How a nanobody meets a TonB family protein, one mutation at a time

The surface in question is a mostly nonpolar strand near the end of the target, flanked by proline-rich loops and by a phenylalanine from a helix. Polar and charged residues lie along its rim, including an arginine. The target is a TonB family protein from Sphingomonas, and the sequence here may be one domain of it. The binder is a nanobody, whose three variable loops cover this patch. Every structure and every binding effect described below was computed, not measured in a laboratory.

Target: MIAAFVTLLAAMQAQPASIATPPEIDSRPGRPLGVFPYPAEALRRRQEGTTVLSLHVSAKGRVTSCAVSQSSGADSLDQASCTFARTLRYRPARDASGNAVPAPTSFPMHWRLPPG

Starting nanobody: QVQLVESGGGSVQAGGSLRLSCAASGTISNIGSMGWFRQAPGKEREGVAALSIALGSTYYADSVKGRFTVSLDNAKNTVYLQMNSLKPEDTALYYCAALSGFLPFPGDPRFYDYWGQGTQVTVSA

Structure prediction before any mutation:
């Protein structure tokens, strides 16, 4: 008579680290004022719109990927949006323990011109 | 949700100085523009001074250039307006405003989503 003991181990699933503090744009004093990222063709045609970007920000606060999640309606504005976004600096996201972690974020580019 | 709290308004004589403060809190991760706007009685709200945080650039209305300075304390999420050489025509309710993302011309009040309650500035002759 053989008694089989079945030990059921509850598998503890590791939850992905949650973001306690999202990434925040880190302002950089002294950036040149004369470098304005409005594309020359779009400026000449007075094209306007909002490009919404889906970004990934590394634990070092750098943009590691950029995708257009919503088009402005102008290709030149959309292309310029990711080019500009890769120059952004962030204070990185942090988990509950205060460790810097990678995180996604959404960034709108409001391509608007002064009135008439 | 972004909350903006202004302080530092008051009454001064012409030629005086005031410093306004605006503390931002809440979901501020992608706030890319902040600035100061004002409305005098019987007038439209106008841009005074603004920062593009993403570019590190500033905007000033022509009427305040050389007298007002906008600055940001990133660590405190606080924008300041230093107002020097105040004139009676600077009398207005001053609002702090903020916008998520990037705005190339940050002085236009039409595009700002978040607003403070305003702080009164009164400049007597």
């Amino acid at each position: 008579m053989i008694a089989a003991f079945v030990t059921l181990l509850a598998a503890m699933q590791a939850q992905p680290a949650s973001i306690a503090t999202p990434p925040e744009i880190d302002s950089r004093p002294g950036r040149p004022l004369g470098v304005f990222p409005y594309p020359a063709e779009a400026l000449r045609r007075r094209q306007e719109g909002t490009t919404v970007l889906s970004l990934h920000v590394s634990a070092k606060g750098r943009v590691t990927s950029c995708a257009v999640s919503q088009s402005s309606g102008a290709d030149s504005l959309d292309q310029a949006s990711c080019t500009f976004a890769r120059t952004l600096r962030y204070r990185p996201a942090r988990d509950a323990s205060g460790n810097a972690v990678p995180a996604p974020t959404s960034f709108p580019m409001h391509w608007r011109l002064p009135p008439g | 949700q972004v909350q903006l709290v202004e302080s530092g308004g008051g009454s001064v004589q012409a030629g005086g100085s005031l410093r306004l403060s605006c503390a931002a809190s809440g979901t501020i991760s992608n706030i890319g523009s902040m600035g100061w706007f004002r409305q005098a009685p019987g007038k439209e709200r106008e841009g005074v001074a603004a920062l593009s945080i993403a570019l590190g650039s500033t905007y000033y209305a022509d009427s305040v250039k050389g007298r007002f300075t906008v600055s940001l304390d990133n660590a405190k999420n606080t924008v300041y307006l230093q107002m020097n050489s105040l004139k009676p025509e600077d009398t207005a309710l001053y609002y702090c405003a903020a916008l998520s993302g990037f705005l190339p011309f940050p002085g236009d009040p039409r595009f700002y989503d978040y607003w403070g309650q305003g702080t009164q500035v009164t400049v007597s002759a």

Residues are numbered straight along each chain, not by an antibody scheme. In the starting model, the nanobody's first loop reaches the target's Pro22 to Ile25 and hydrogen-bonds around Thr105 through Asn30. The second loop sits near Ser27, Phe36 and Phe84. The long third loop runs beside the strand, where Phe102 pairs backbone to backbone with the target's Pro108 and His110.

What if a greasy residue in the second loop becomes acidic, leucine 55 to aspartate? Leu55 lies against the target's Phe36 and Phe84. The mutant is about as likely to bind as the start, by the model, so the start remains the current lead. Asp55 keeps Phe84 and trades Phe36 for Leu33, and that surviving contact may be why little changes.

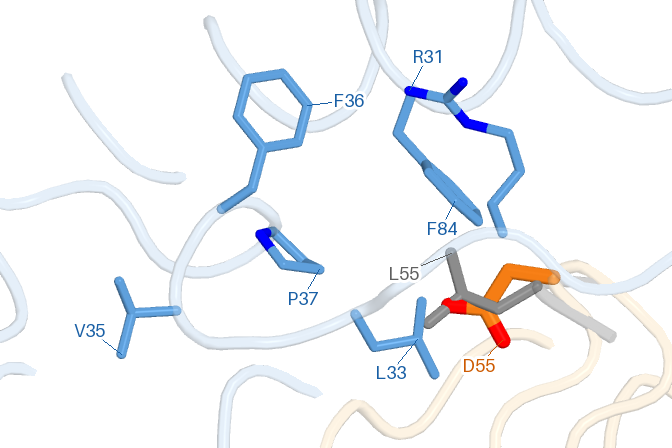
Leucine 55 to aspartate near the target's Leu33, Phe36 and Phe84, with the old side chain gray, the new one orange and the target's residues blue. Here and below, any dashes link polar atoms that lie close in one sampled model; the discussion ignores those that don't recur across predictions.

Can the third loop take two arginines, glycine 101 to arginine and proline 104 to arginine? Gly101 lightly touches the target's Phe107, Pro108 and His110, while Pro104 rests on Tyr38 and Trp111. The mutant is much less likely to bind, by the model, and the lead stands. Neither arginine is placed with any certainty. Bulk and charge arriving in a largely nonpolar area may be the trouble.

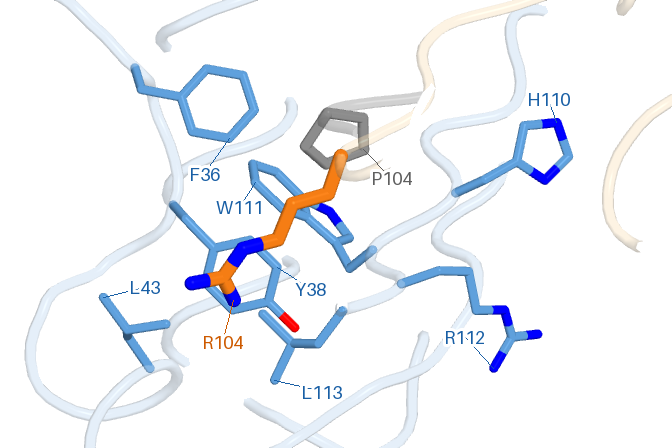
Proline 104 to arginine, laid onto the earlier design's pose, near the target's Tyr38, Trp111 and Arg112.

What do four mutations do together: serine 29 to phenylalanine, leucine 103 to isoleucine, phenylalanine 105 to isoleucine and aspartate 108 to asparagine? Ser29 contacts the target's Pro22 and Glu24 and pairs through its backbone with Ile25. Leu103 covers Arg112, Phe105 covers Leu113 and Pro114, and Asp108 grazes Pro115. The mutant is predicted to destabilize the complex severely, and none of it is kept. With no reliable placement for the new residues, the contacts cannot say which mutation matters most.

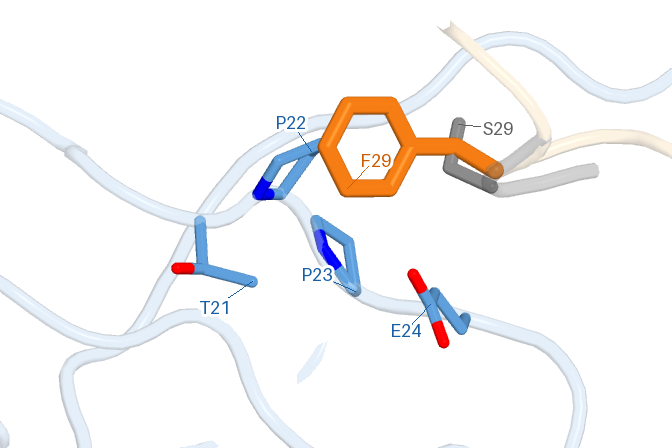
Serine 29 to phenylalanine, laid onto the earlier design's pose, near the target's Pro22, Pro23 and Glu24.

And glycine 101 to valine, on its own? The glycine has only light contact with Phe107, Pro108 and His110 of the target. Even so, this mutant is far less likely to bind, by the model, and the lead is unchanged. Val101 has no trustworthy position. Since this is a single mutation, the loss belongs to it, and a likely reason is that glycine leaves room, or loop flexibility, that a side chain takes away.

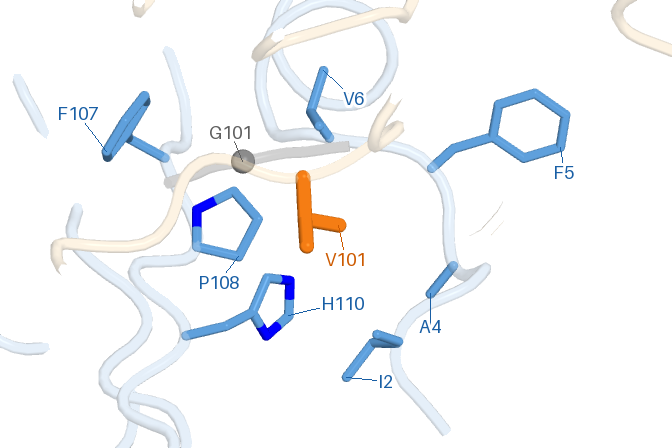
Glycine 101 to valine near the target's Phe107, Pro108 and His110.

How does glycine 101 to arginine fare beside phenylalanine 111 to tyrosine? Phe111 lies on the target's Arg112, and Gly101 is as before. The pair is predicted to destabilize the complex greatly, so neither is carried forward. The modelled contacts dissolve into uncertainty. The valine result makes bulk at 101 a suspect, but the tyrosine's share is unknown.

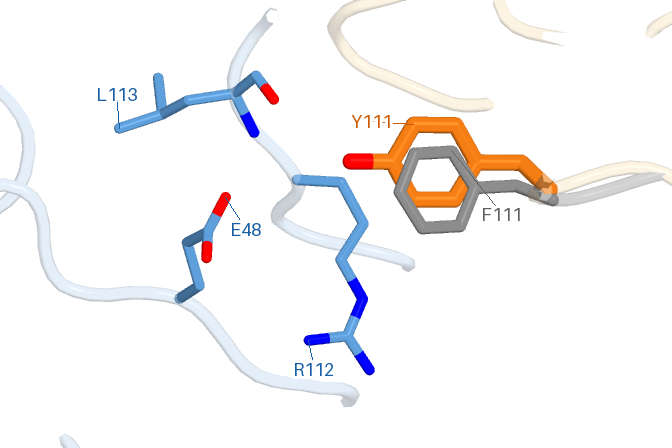
Phenylalanine 111 to tyrosine, laid onto the earlier design's pose, near the target's Arg112 and Leu113.

What about isoleucine 53 to leucine with serine 100 to arginine? Ile53 sits on the target's Ser27, and Ser100 offers a backbone hydrogen bond to His110. This mutant is more likely to bind, by the model, and both mutations enter the current lead. Leu53 stays on Ser27, while Arg100 now lies along Pro108. The longer side chain probably covers more of the strand, though the two mutations were not separated, and Ser29 loses its contacts with Glu24 and Ile25.

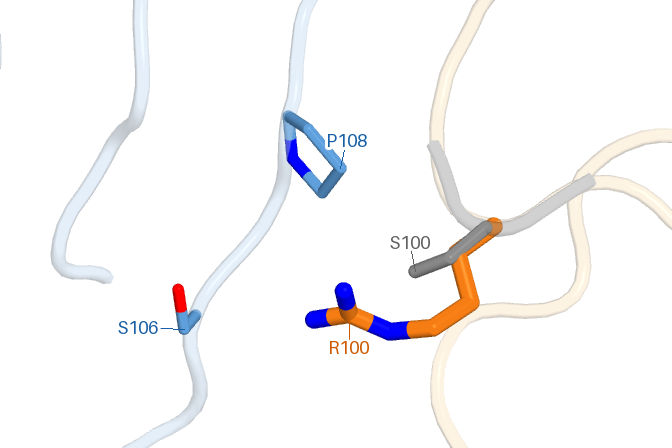
Serine 100 to arginine near the target's Ser106 and Pro108.

Can four loop positions change at once: leucine 55 to isoleucine, leucine 103 to glutamine, phenylalanine 105 to proline and phenylalanine 111 to tryptophan? In the lead, Leu55 touches the target's Gly34 and Phe84, Leu103 and Phe111 both cover Arg112, and Phe105 meets Leu113 and Pro114. Binding is predicted to be far weaker, and the lead holds. No replacement settles in a dependable pose. Proline's stiff backbone may disturb the loop, but the set cannot be untangled.

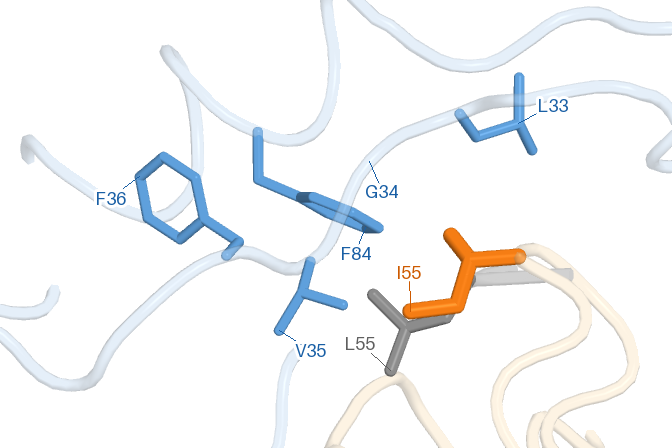
Leucine 55 to isoleucine near the target's Gly34, Phe36 and Phe84.

Does asparagine 30 to methionine work, together with phenylalanine 111 to methionine? Asn30 hydrogen-bonds to the target's Tyr90 and Thr105 and to the backbone of Ser106, and Phe111 lies on Arg112. The mutant is much less likely to bind, by the model, so both are dropped. The new side chains cannot be placed reliably. Methionine is a poor substitute for asparagine's hydrogen bonding, a plausible part of the loss.

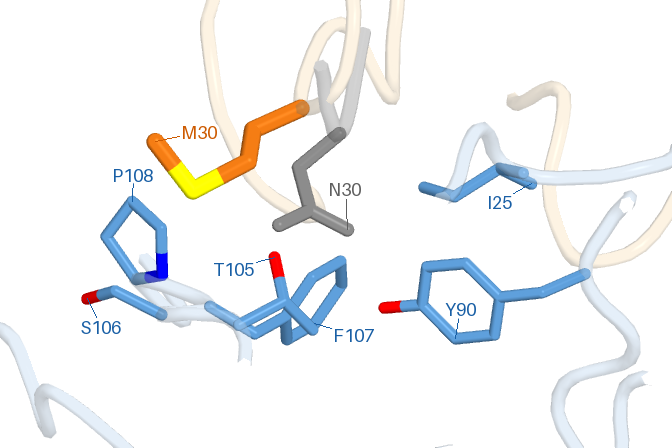
Asparagine 30 to methionine near the target's Tyr90, Thr105 and Ser106.

Would bigger aromatics help, with phenylalanine 102 to tryptophan and phenylalanine 105 to tryptophan, alongside isoleucine 28 to valine and serine 29 to alanine? Phe102 sits among the target's Phe84, Phe107, Met109 and Trp111, and Phe105 on Leu113 and Pro114. Ile28 grazes Pro23 and Glu24, and Ser29 touches Pro22. The mutant is predicted to destabilize the complex, and the lead stays put. Trp102 keeps its predecessor's contacts, but Trp105 shifts to Pro115. Arg100 leaves Pro108, and the binder's Arg110 comes near the target's Arg112, where like charges may repel.

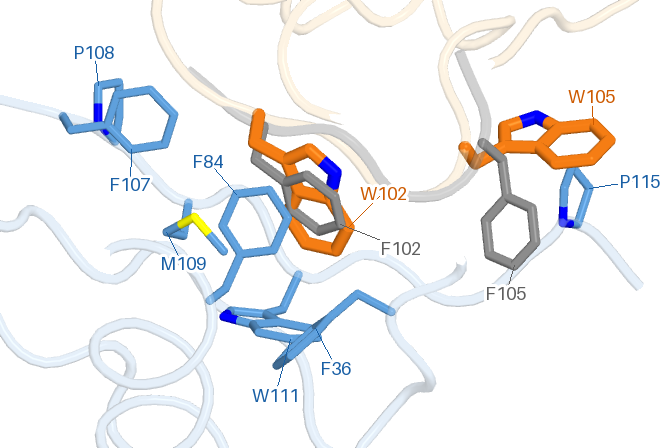
Phenylalanine 102 to tryptophan and phenylalanine 105 to tryptophan near the target's Phe84, Trp111 and Pro115.

What of leucine 55 to tryptophan, glycine 101 to alanine, phenylalanine 105 to methionine and phenylalanine 111 to tyrosine? These residues touch, in turn, the target's Gly34 and Phe84; Phe107 and Pro108, lightly; Leu113 and Pro114; and Arg112. By the model, binding becomes much less likely, and nothing carries over. The poses are too unsure to interpret. Alanine adds little bulk, yet it still puts a side chain where glycine has none.

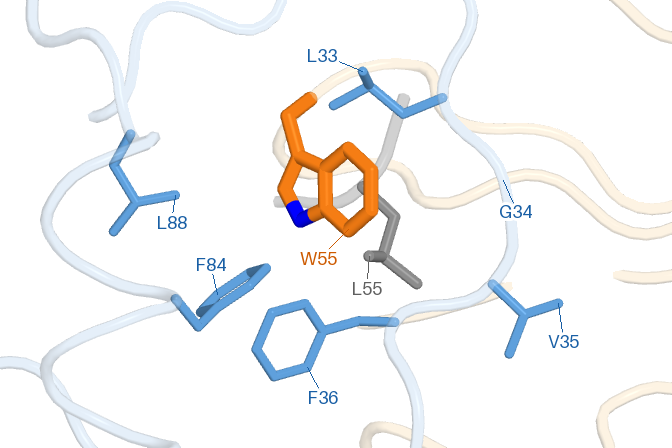
Leucine 55 to tryptophan near the target's Leu33, Gly34 and Phe84.

Can leucine 53 to threonine pair with phenylalanine 105 to histidine? Leu53 rests on the target's Ser27, and Phe105 on Leu113 and Pro114. The answer is a large predicted loss of binding, and the lead remains. Neither new residue has a firm place. Both are more polar than what they replace, which may cost nonpolar contact.

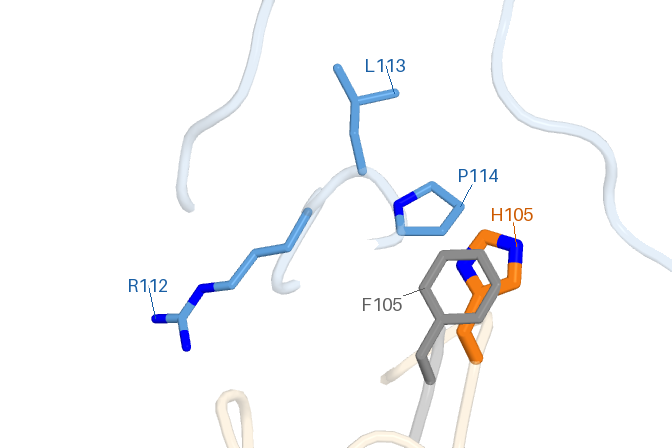
Phenylalanine 105 to histidine near the target's Arg112, Leu113 and Pro114.

Does a residue away from the target matter, as in glycine 107 to leucine? Gly107, in the third loop, has no steady contact with the target. This mutant is more likely to bind, by the model, and Leu107 joins the lead. It makes no steady contact either, and Phe102 even loses Trp111. The contacts don't explain the gain; perhaps the leucine helps the loop hold its shape.

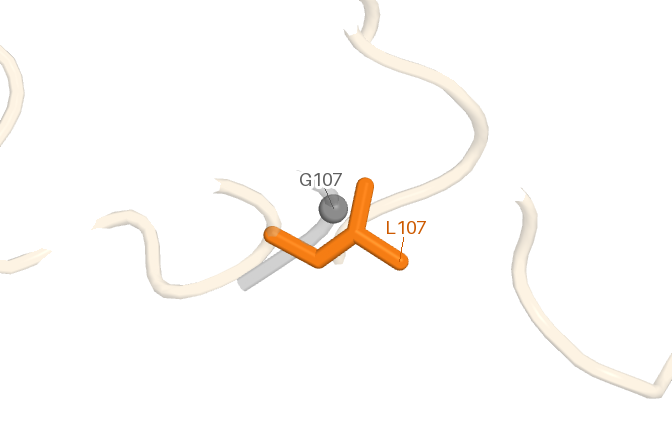
Glycine 107 to leucine, with no target residue close enough to be drawn.

What follows from proline 104 to valine, phenylalanine 105 to tryptophan, arginine 110 to lysine and phenylalanine 111 to leucine? Pro104 lies on the target's Tyr38 and Trp111, Phe105 on Leu113 and Pro114, and Phe111 on His110 and Arg112; Arg110 has no steady contact. The complex is predicted to be strongly destabilized, and the lead survives intact. Yet many contacts persist: Val104 keeps Trp111, Trp105 meets Pro114 and Pro115, and Leu111 holds both its partners. Arg100 loses its hydrogen bond to the backbone of Ser106, but that hardly accounts for so large a drop.

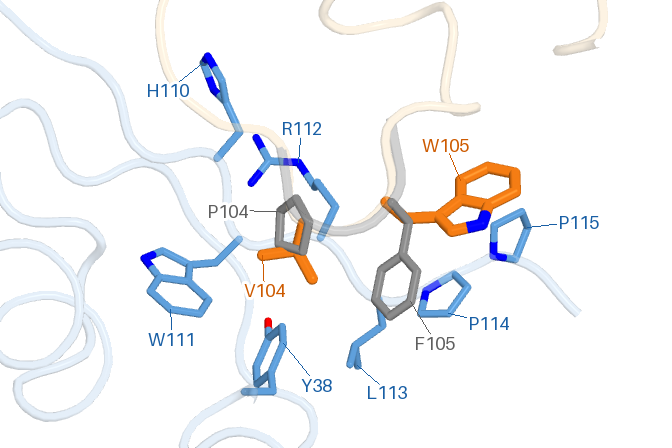
Proline 104 to valine and phenylalanine 105 to tryptophan near the target's Tyr38, Trp111, Pro114 and Pro115.

How about alanine 54 to isoleucine, proline 104 to glutamine, phenylalanine 105 to tyrosine and phenylalanine 111 to glutamate? Ala54 touches the target's Phe84 and hydrogen-bonds to Arg31 through its backbone; the other three have the contacts just described. The mutant is predicted to stabilize the complex, and all four mutations join the lead. Ile54 now reaches Ile25, Phe84, Leu88 and Phe107, Tyr105 sits on Pro114 and Pro115, and Gln104 only brushes Val35 and Phe36. Glu111 forms a salt bridge with Arg112, an attraction of opposite charges that may contribute, though no single mutation can claim the gain.

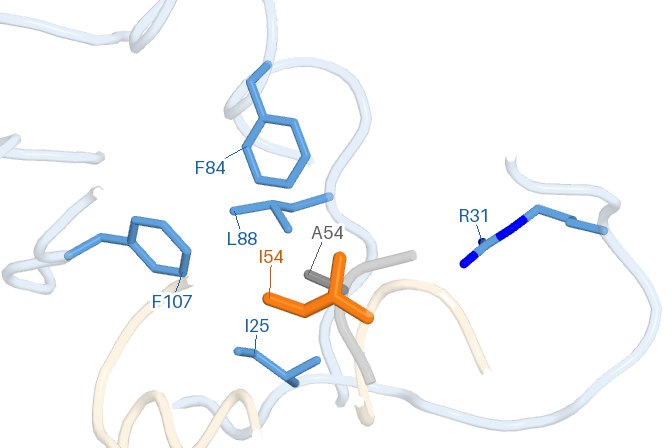
Alanine 54 to isoleucine near the target's Ile25, Phe84, Leu88 and Phe107.

Will the lead accept leucine 53 to aspartate and glycine 101 to serine? Leu53 still sits on the target's Ser27, and Gly101 lightly touches Phe107 and Pro108. The mutant is far less likely to bind, by the model, and the lead is kept. Neither residue's new position can be trusted. Serine is small, but it again fills the space at 101, and the aspartate may add to the harm.

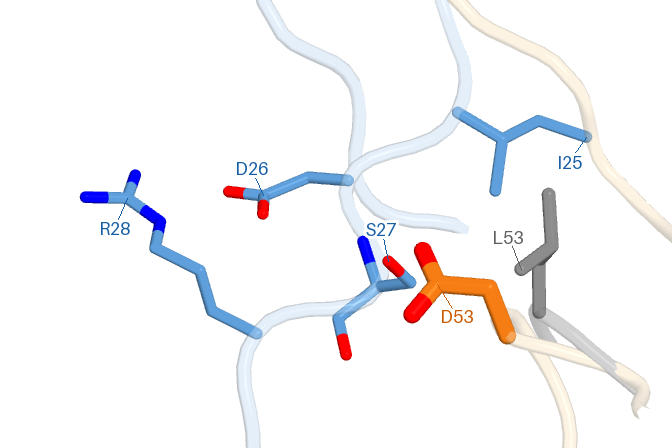
Leucine 53 to aspartate, laid onto the earlier design's pose, near the target's Asp26, Ser27 and Arg28.

What does leucine 103 to threonine do alone? Leu103 covers the target's His110 and Arg112. The mutant is less likely to bind, by the model, so the leucine stays. Thr103 only skims His110, and although Tyr105 picks up Arg112, the smaller, more polar side chain probably gives up too much contact.

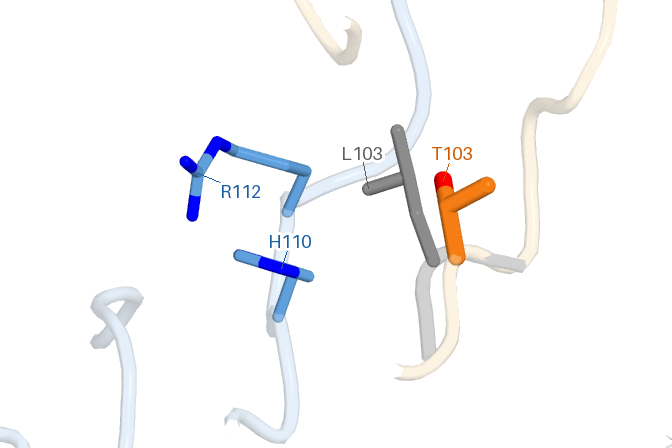
Leucine 103 to threonine near the target's His110 and Arg112.

Is arginine 100 to lysine, with isoleucine 31 to valine, a fair exchange? Arg100 lies on the target's Pro108 and hydrogen-bonds to the backbone of Ser106, while its own backbone bonds to His110. Ile31 just meets Ile25. Predicted binding is essentially unchanged, and the lead stays as it is. Lys100 gives up the Ser106 bond but keeps the rest, and Val31 still meets Ile25, which may be why the effect is so small.

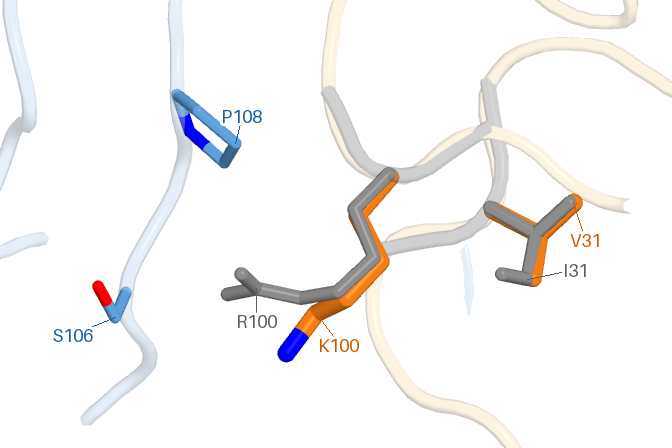
Arginine 100 to lysine and isoleucine 31 to valine near the target's Ser106 and Pro108.

The best design overall is therefore the lead that carries Leu53, Ile54, Arg100, Gln104, Tyr105, Leu107 and Glu111. It is predicted to be much more likely to bind than the start.

Final nanobody: QVQLVESGGGSVQAGGSLRLSCAASGTISNIGSMGWFRQAPGKEREGVAALSLILGSTYYADSVKGRFTVSLDNAKNTVYLQMNSLKPEDTALYYCAALRGFLQYPLDPREYDYWGQGTQVTVSA

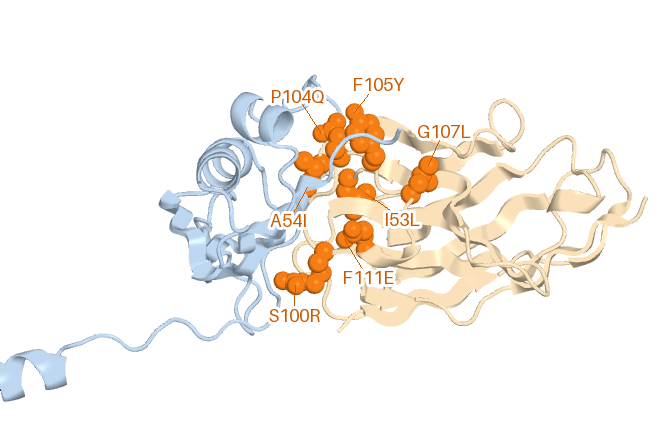
The whole final complex, with the target pale blue, the binder pale orange and the side chains that differ from the start shown as orange spheres.

What does this target want from a binder? The predictions favor a third loop that follows the strand, with Phe102 pairing with Pro108 and His110 and lying against Phe84, Phe107 and Met109. They favor glycine at 101: valine alone is very costly, and every set with another residue there fares badly. They favor leucine at 103, since threonine alone weakens the prediction. At 100, a long, positively charged side chain suits Pro108, and arginine and lysine look nearly equal.

Other lessons are less certain, because the mutations came in groups. Asn30 is worth keeping for its hydrogen bonds. A nonpolar residue at 53 looks safer than threonine or aspartate, and isoleucine at 54 fills a greasy pocket near Phe84. At 105, tyrosine sits in the favored set, while the sets with other replacements all lose. At 111, glutamate facing the target's Arg112 appears in a gain, whereas every uncharged replacement tried appears in a large loss. Position 107 is a reminder that a residue can help without touching the target. What to avoid is bulk at 101, lost nonpolar cover at 103 and, probably, extra positive charge beside Arg112.